The target is the anti-sigma B factor antagonist from Nonomuraea. Its binding site is a largely hydrophobic stretch of beta strands, bordered by loops and a helix near the C-terminus.

Target sequence: MEERGQGQKDGLAIGMWHSDVCPVIGLQGELQAATIGDFFDQMGRVLADRPDVVVVDLSRVAFCDFDGVSALAGADRRARQLGARLVLAGAQGRCAQILHRTGLDRILRPLPIEAQAATTMPA

Starting design, a helical minibinder of 64 residues: MSSFEKYIAPASPKTRKVMREIHDIGKNGGTAEEVRKLVEKHNSPGVKVAAAVALLAILKREEQ

Backbone model:
Amino acid sequence: MEERGQGQKDGLAIGMWHSDVCPVIGLQGELQAATIGDFFDQMGRVLADRPDVVVVDLSRVAFCDFDGVSALAGADRRARQLGARLVLAGAQGRCAQILHRTGLDRILRPLPIEAQAATTMPA
Amino acid sequence: MSSFEKYIAPASPKTRKVMREIHDIGKNGGTAEEVRKLVEKHNSPGVKVAAAVALLAILKREEQ
């Protein structure tokens, strides 16, 4: 009883990088029903500043299910209503797989330079 | 410590070095091609995140 479980699914740590051009919301751990509230709270704080673009860093997301994808889609709708573009970056493993299966990776491109898009688009 | 340095601190030393190079390219008037070359050579998830931000910085300068 002295050790915490290593397989907890509801852990999400959120970091911020306030770059000169956009806020970056870093997600670490699990994006799922138990953790999407924390993500929405942070997104709300970020969108209150009315940025043009928000980057969501998924590079450290170990687990993402359909509730997590729905949260990302909901955040995108909310950002667009406030004039912001949401960019998903760094998804890997299972997170990248579910984004691909749901089509969200095609809607929210990981690299935002679309006017030059034909030469080095990520797969 | 800058927001960037705090943010990348969890990454491996190799990844942090590349993320710094990309960040510097975005800050200091470098080109999208320089960023893409580093991503192609060091194709890690953290490097891709740094690249997304650097490319946004470059794009905004070109629009202005």
């Amino acid at each position: 009883m002295e050790e915490r479980g290593q397989g907890q699914k509801d852990g999400l740590a959120i970091g911020m990088w306030h770059s000169d051009v956009c806020p970056v919301i870093g997600l670490q751990g699990e994006l799922q029903a138990a953790t999407i509230g924390d993500f929405f709270d942070q997104m709300g704080r970020v969108l209150a500043d009315r940025p043009d673009v928000v980057v969501v860093d998924l590079s450290r997301v170990a687990f993402c299910d359909f509730d997590g994808v729905s949260a990302l889609a909901g955040a995108d709708r909310r950002a667009r209503q406030l004039g912001a573009r949401l960019v998903l970056a760094g998804a890997q493993g299972r997170c990248a797989q579910i984004l691909h299966r749901t089509g969200l990776d095609r809607i929210l491109r990981p690299l935002p330079i679309e006017a030059q898009a034909a030469t080095t688009m990520p797969a | 410590m800058s927001s960037f340095e705090k943010y990348i601190a969890p990454a491996s030393p190799k990844t942090r070095k590349v993320m710094r190079e990309i960040h510097d390219i975005g800050k200091n008037g470098g080109t999208a091609e320089e960023v893409r070359k580093l991503v192609e050579k060091h194709n890690s998830p953290g490097v891709k995140v740094a690249a997304a931000v650097a490319l946004l910085a470059i794009l905004k300068r070109e629009e202005q």

All structures and outcomes here are computed, with binding inferred from models of the complex rather than measured.

The starting binder engages mainly through helices 1 and 4. Helix 1 lies against target M16, W17, H18, G26 and D57, while helix 4 runs from target Q92 and G90 across to V21. Each variant makes one replacement in the template, meaning the best binder so far.

In the event of A57N, predicted affinity decreases. Binder A57, on helix 4, rests against target V21. Asparagine only grazes that valine, and binder K60 loses its hydrogen bond to the V21 backbone. A polar amide is probably a poor partner for this hydrophobic spot. The starting design remains the template.

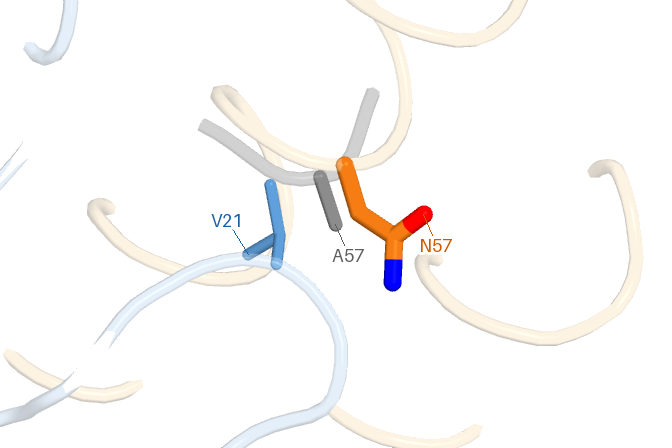
A57N beside target V21, with the old side chain in gray, the new one in orange and the target in blue. Throughout, dashed lines are the polar contacts of just the one model drawn; the text counts only contacts that most of the models share.

If we introduce E63R, the model gives tighter binding. Neither side chain holds a contact with the target from the end of helix 4, and binder K60 loses its salt bridge to target D52, so contacts do not explain the gain. A more favorable charge near the helix C-terminus is one possibility. E63R enters the template.

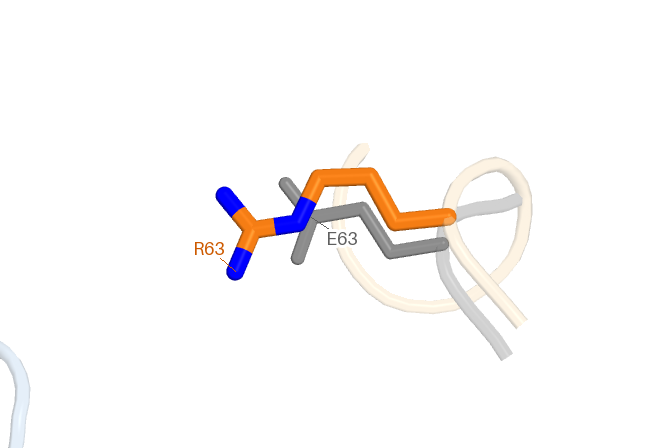
E63R, with no target residue near enough to draw.

The expected effect of V53W is greatly reduced target engagement. Binder V53 sits midway along helix 4 against target W17, and with tryptophan there the binder cannot be placed reliably. The indole is probably too bulky for the space between helix and strands. Valine stays.

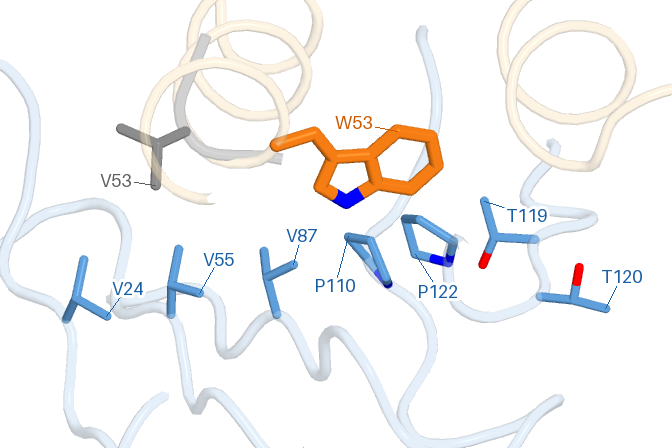
V53W with target V24, V55, V87, P110 and T120 among the residues shown.

With Y7L, affinity will probably fall sharply. Binder Y7, on helix 1, lies against target M16, W17, G26 and D57 and hydrogen-bonds to D57. The leucine variant has no dependable docking arrangement, plausibly because it lacks both the broad ring and the hydroxyl. The template keeps tyrosine.

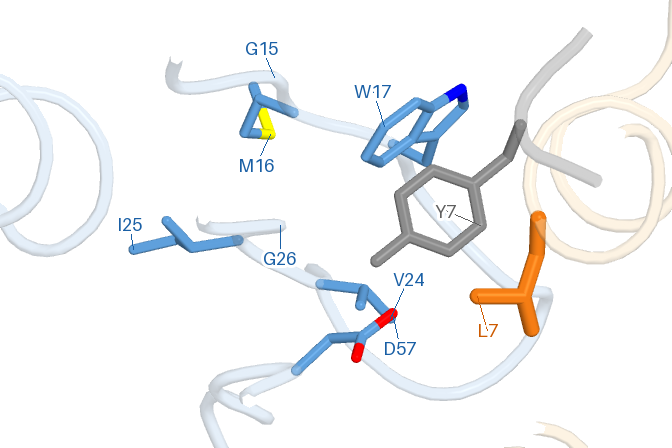
Y7L among target M16, W17, G26, D57 and their neighbors.

If we make V53L, we can expect looser binding. Leucine keeps valine's contact with target W17 and also reaches S19, V24 and V55. However, binder Y7 comes away from target M16 and G26, and binder L56 from target L111. The longer side chain seems to gain its contacts at the expense of the surrounding fit, and it is not kept.

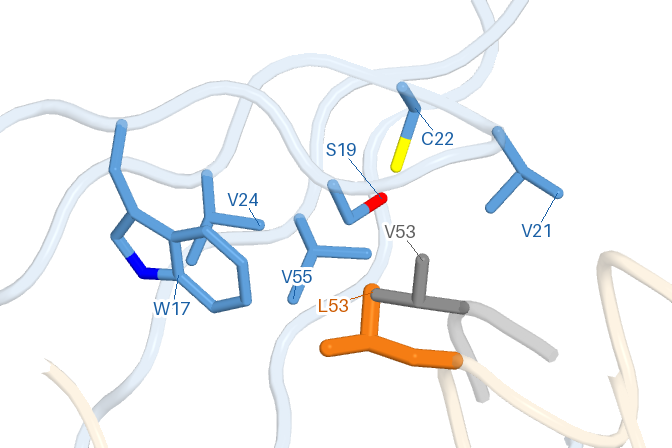
V53L with target W17, S19, V21, C22, V24 and V55.

Modelled engagement with A57M is comparable to the template's. Methionine rests on target V21 as alanine does, while binder P10 loses touch with target R60. Set beside A57N, this suggests that nonpolar character matters more than size at this position. Alanine is retained.

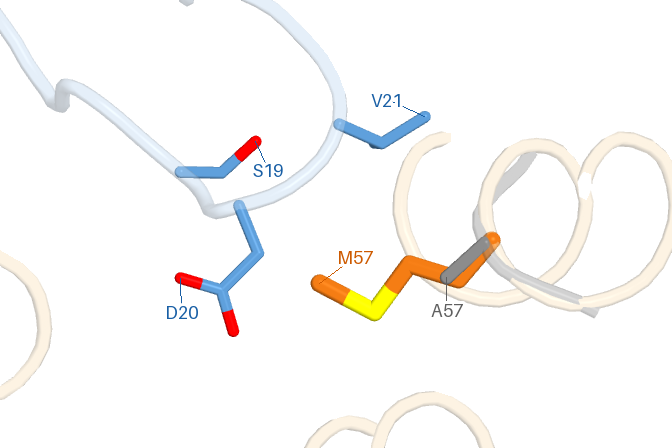
A57M next to target S19, D20 and V21.

In the event of P10K, affinity will probably stay put. Binder P10, in the loop after helix 1, leans on target R60. Lysine instead hydrogen-bonds to target Q28 and, through its own backbone, to R60. Such bonds compete with water, which may be why the trade comes out even. The template is unchanged.

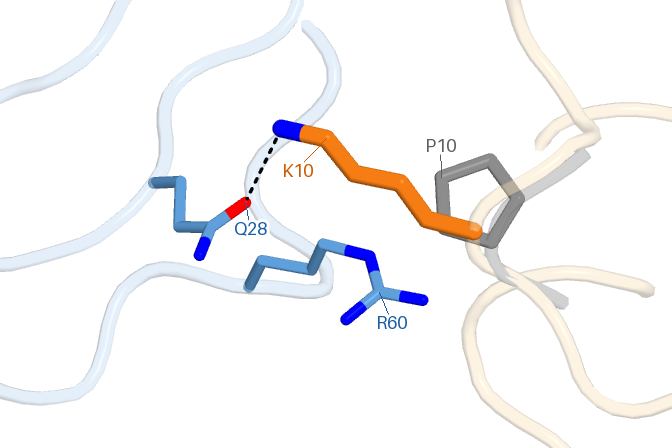
P10K with target Q28 and R60.

Introducing P45G gives tighter predicted binding. At the start of helix 4, proline presses on target S59, G90 and Q92, whereas glycine only brushes them. The contact between binder P10 and target R60 also goes. Lost contacts do not account for a gain, though removing the ring may let the helix settle more comfortably against the target's loops. P45G joins E63R in the template.

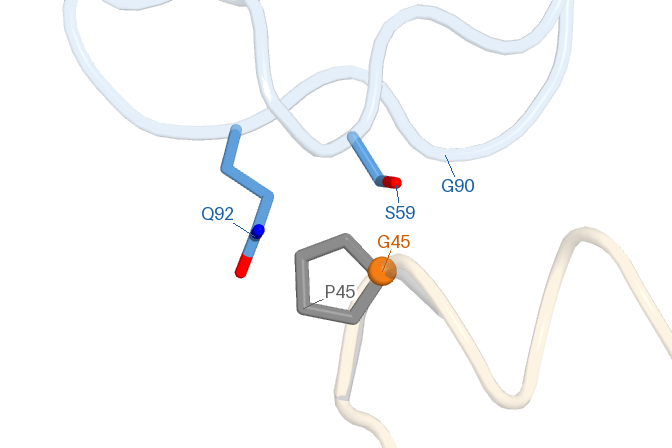
P45G near target S59, G90 and Q92, with the old binder laid onto the new pose.

The computed effect of E62F is far weaker engagement. Neither glutamate nor phenylalanine makes a lasting target contact from this spot late in helix 4, yet the binder docks differently. An exposed aromatic ring may favor a competing arrangement. Glutamate stays.

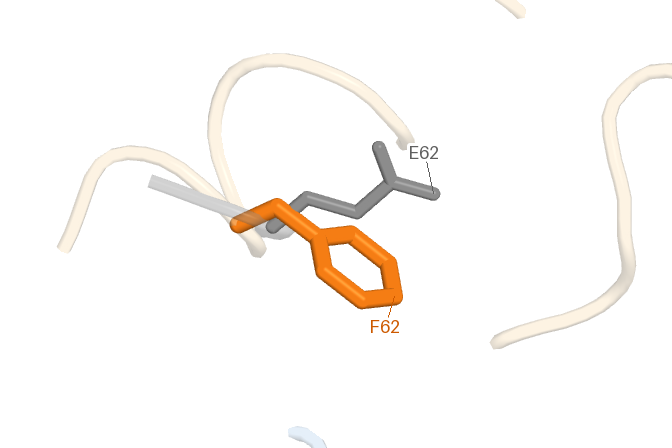
E62F, with the old binder laid onto the new pose and no target residue close enough to show.

With R63F, affinity will probably decrease. Like arginine, phenylalanine finds no stable partner on the target, but the binder shifts. Arginine thus outperforms both an acidic and an aromatic residue here, which fits a benefit from positive charge without proving it. The template keeps R63.

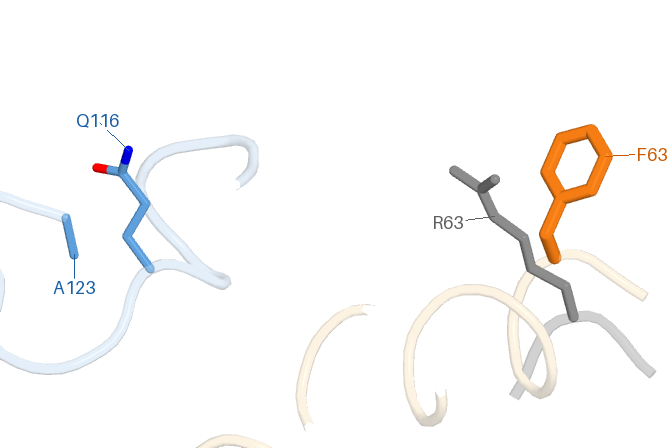
R63F with target Q116 and A123.

If we introduce V53Q, the prediction is much looser binding. Valine's packing against target W17 gives way to a complex with no well-defined placement. Glutamine is both longer and more polar, and together with tryptophan and leucine it points to a need for a compact hydrophobic residue. Binder V53 is retained.

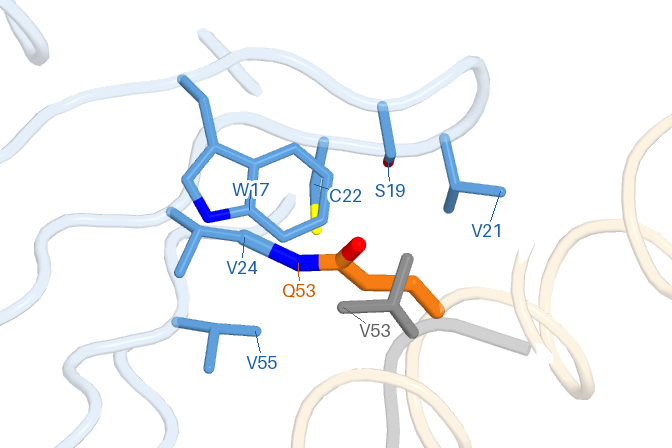
V53Q among target W17, S19, V21, C22, V24 and V55.

The expected effect of S3E is improved engagement. Serine, early in helix 1, hydrogen-bonds to the backbone of target H18. Glutamate keeps that bond, adds one to the H18 side chain and lies against target W17 and H18, so its longer reach probably secures this edge of the site. Elsewhere, binder P10 regains target R60 and binder Y7 loses its packing against target D57. S3E is carried forward.

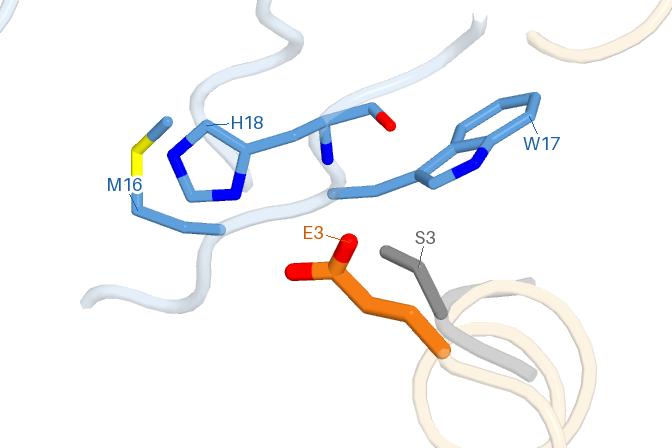
S3E beside target M16, W17 and H18.

In the event of E33P, predicted affinity holds level. This helix 3 position has no persistent target contact with either residue, which may explain the tolerance. Binder Y7 recovers its packing against target D57 without evident benefit. The replacement is not adopted.

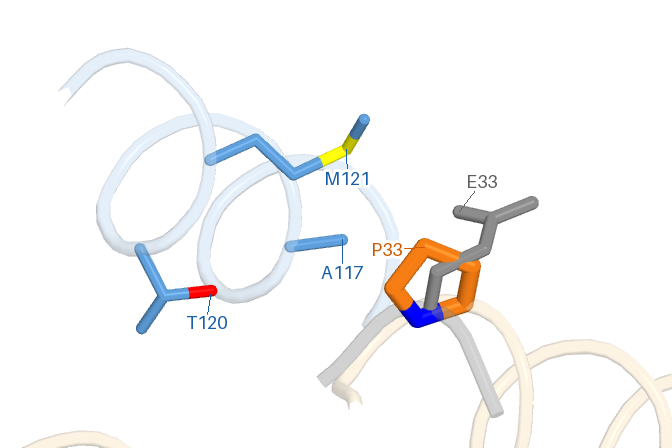
E33P with target A117, T120 and M121.

If we make G46Y, modelled binding loosens. Glycine, early in helix 4, only skims target S59. Tyrosine reaches target R60, but binder P10 loses that same residue and binder E3 no longer rests on target W17. The ring may crowd out the binder's loop and disturb helix 1. Glycine stays.

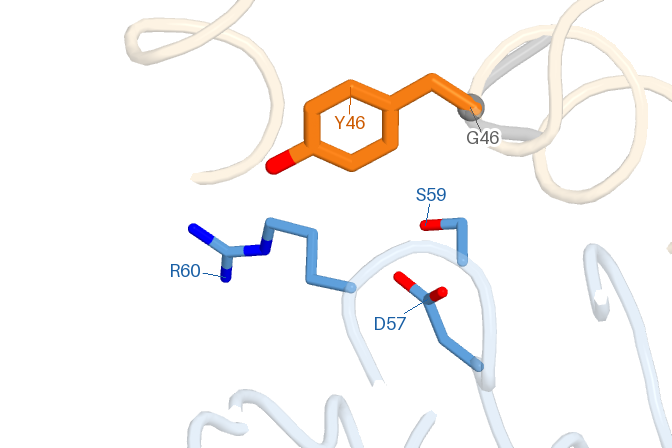
G46Y near target D57, S59 and R60.

Predicted engagement with R36D is about the same as the template's. Arginine, on helix 3, makes glancing contact with target I113, and aspartate holds none. Binder Y7 again picks up packing against target D57. The charge at this peripheral position seems to matter little, and the template keeps arginine.

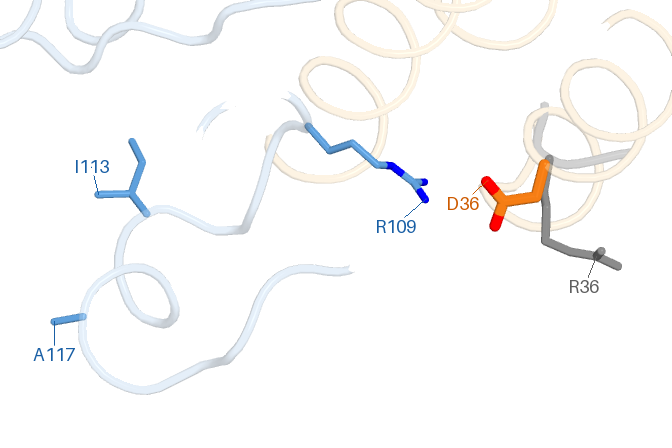
R36D with target R109, I113 and A117.

With K48R, affinity will probably increase. Lysine, on helix 4, hardly reaches target A89 and G90. Arginine lies against G90 and hydrogen-bonds to the backbone of target A91. Its flat guanidinium group, a good hydrogen-bond donor, likely suits a loop whose small residues leave the backbone accessible. K48R enters the template.

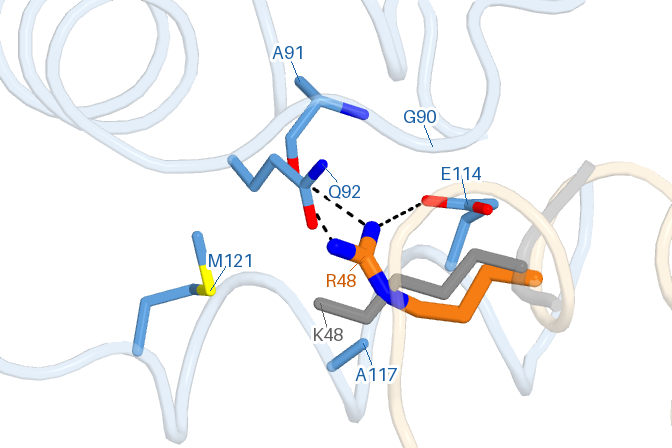
K48R with target G90, A91, Q92, E114, A117 and M121.

If we introduce V39F, we can expect weaker binding. Neither residue keeps a target contact from this position on helix 3, so the interface offers no explanation. The larger ring might disturb the binder's own packing. Valine is retained.

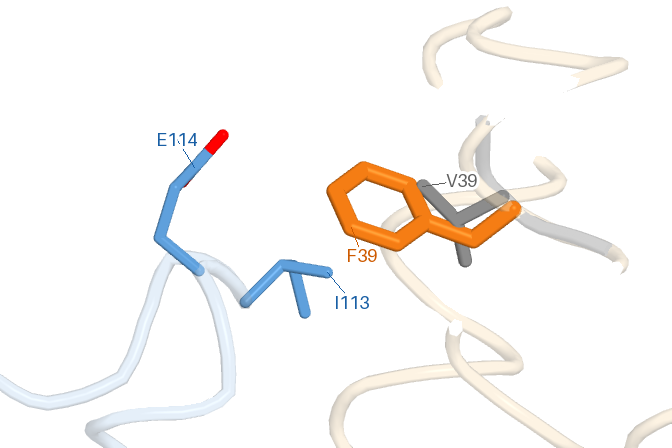
V39F with target I113 and E114.

The computed effect of Y7L on the current template is greatly reduced engagement. Leucine touches only target W17, giving up tyrosine's packing against M16, G26 and D57 and its hydrogen bond to D57. Binder E3 also loses its hydrogen bonds to target H18, and binder H23 leaves target W17. Tyrosine appears to seat this whole side of the binder, and it stays.

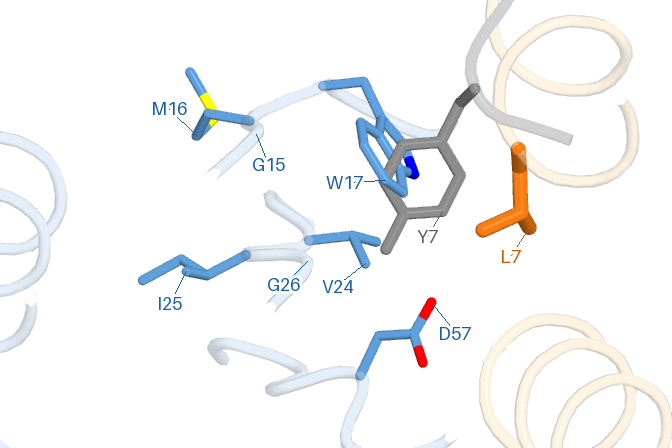
Y7L on the current template, with target M16, W17, G26, D57 and nearby residues.

In the event of H23M, affinity will probably remain much as it is. From helix 2, methionine lies against target W17 just as histidine does, while binder L55 loses contact with target I113. Either side chain seems adequate to cover the tryptophan, and the template keeps histidine.

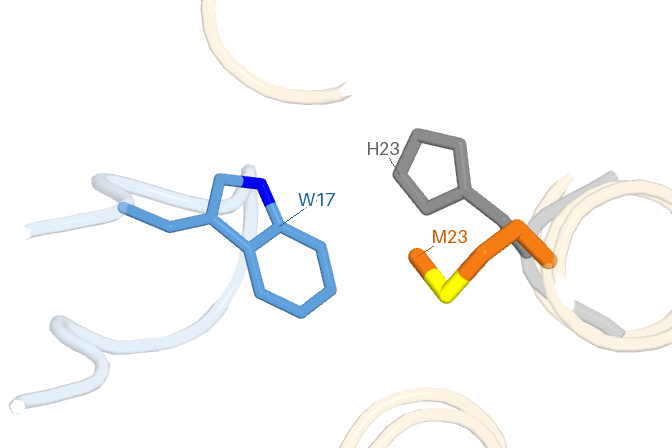
H23M against target W17.

The best design overall is S3E+P45G+K48R+E63R. It is predicted to bind far better than the starting design, and its interface is modelled with confidence.

Final sequence: MSEFEKYIAPASPKTRKVMREIHDIGKNGGTAEEVRKLVEKHNSGGVRVAAAVALLAILKRERQ

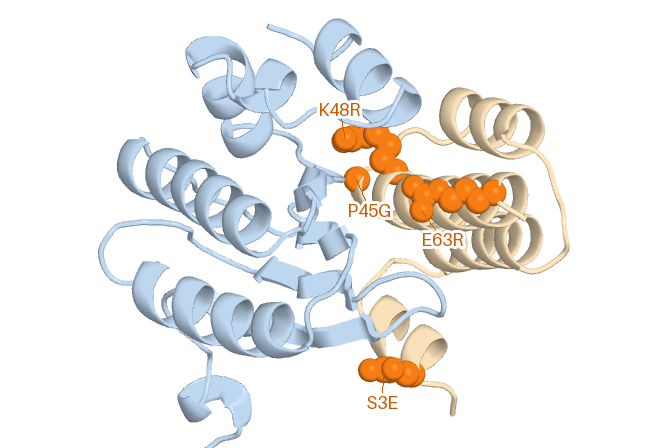
The whole final complex, with the target in pale blue, the binder in pale orange and the side chains that differ from the start as orange spheres.

The predictions favor a binder that surrounds target W17, here with E3, F4, Y7, H23 and V53. Binder position 7 does best as tyrosine, with a ring to lie across the strands and a hydroxyl for target D57, and position 53 as a compact hydrophobic residue such as valine. Position 23 accepts histidine or methionine. Helix 4 extends the nonpolar surface, with binder V49 on target D57 and A89, L55 on target I113, L56 on target V53, and alanine or methionine at position 57 on target V21.

Around that center, the models prefer hydrogen bonds to the target's accessible backbone. Binder E3 bonds to both the backbone and side chain of target H18, and binder R48 to the backbone of target A91. Glycine is preferred to proline at binder position 45, where its own backbone bonds to target Q92 in the final complex. Arginine is favored at position 63, although it has no direct partner.

The replacements to avoid, on these predictions, are leucine at binder position 7, larger or polar residues at 53, and a polar amide at 57. Aromatic residues at 39, 46, 62 and 63 are also disfavored, even where they make no lasting contact with the target.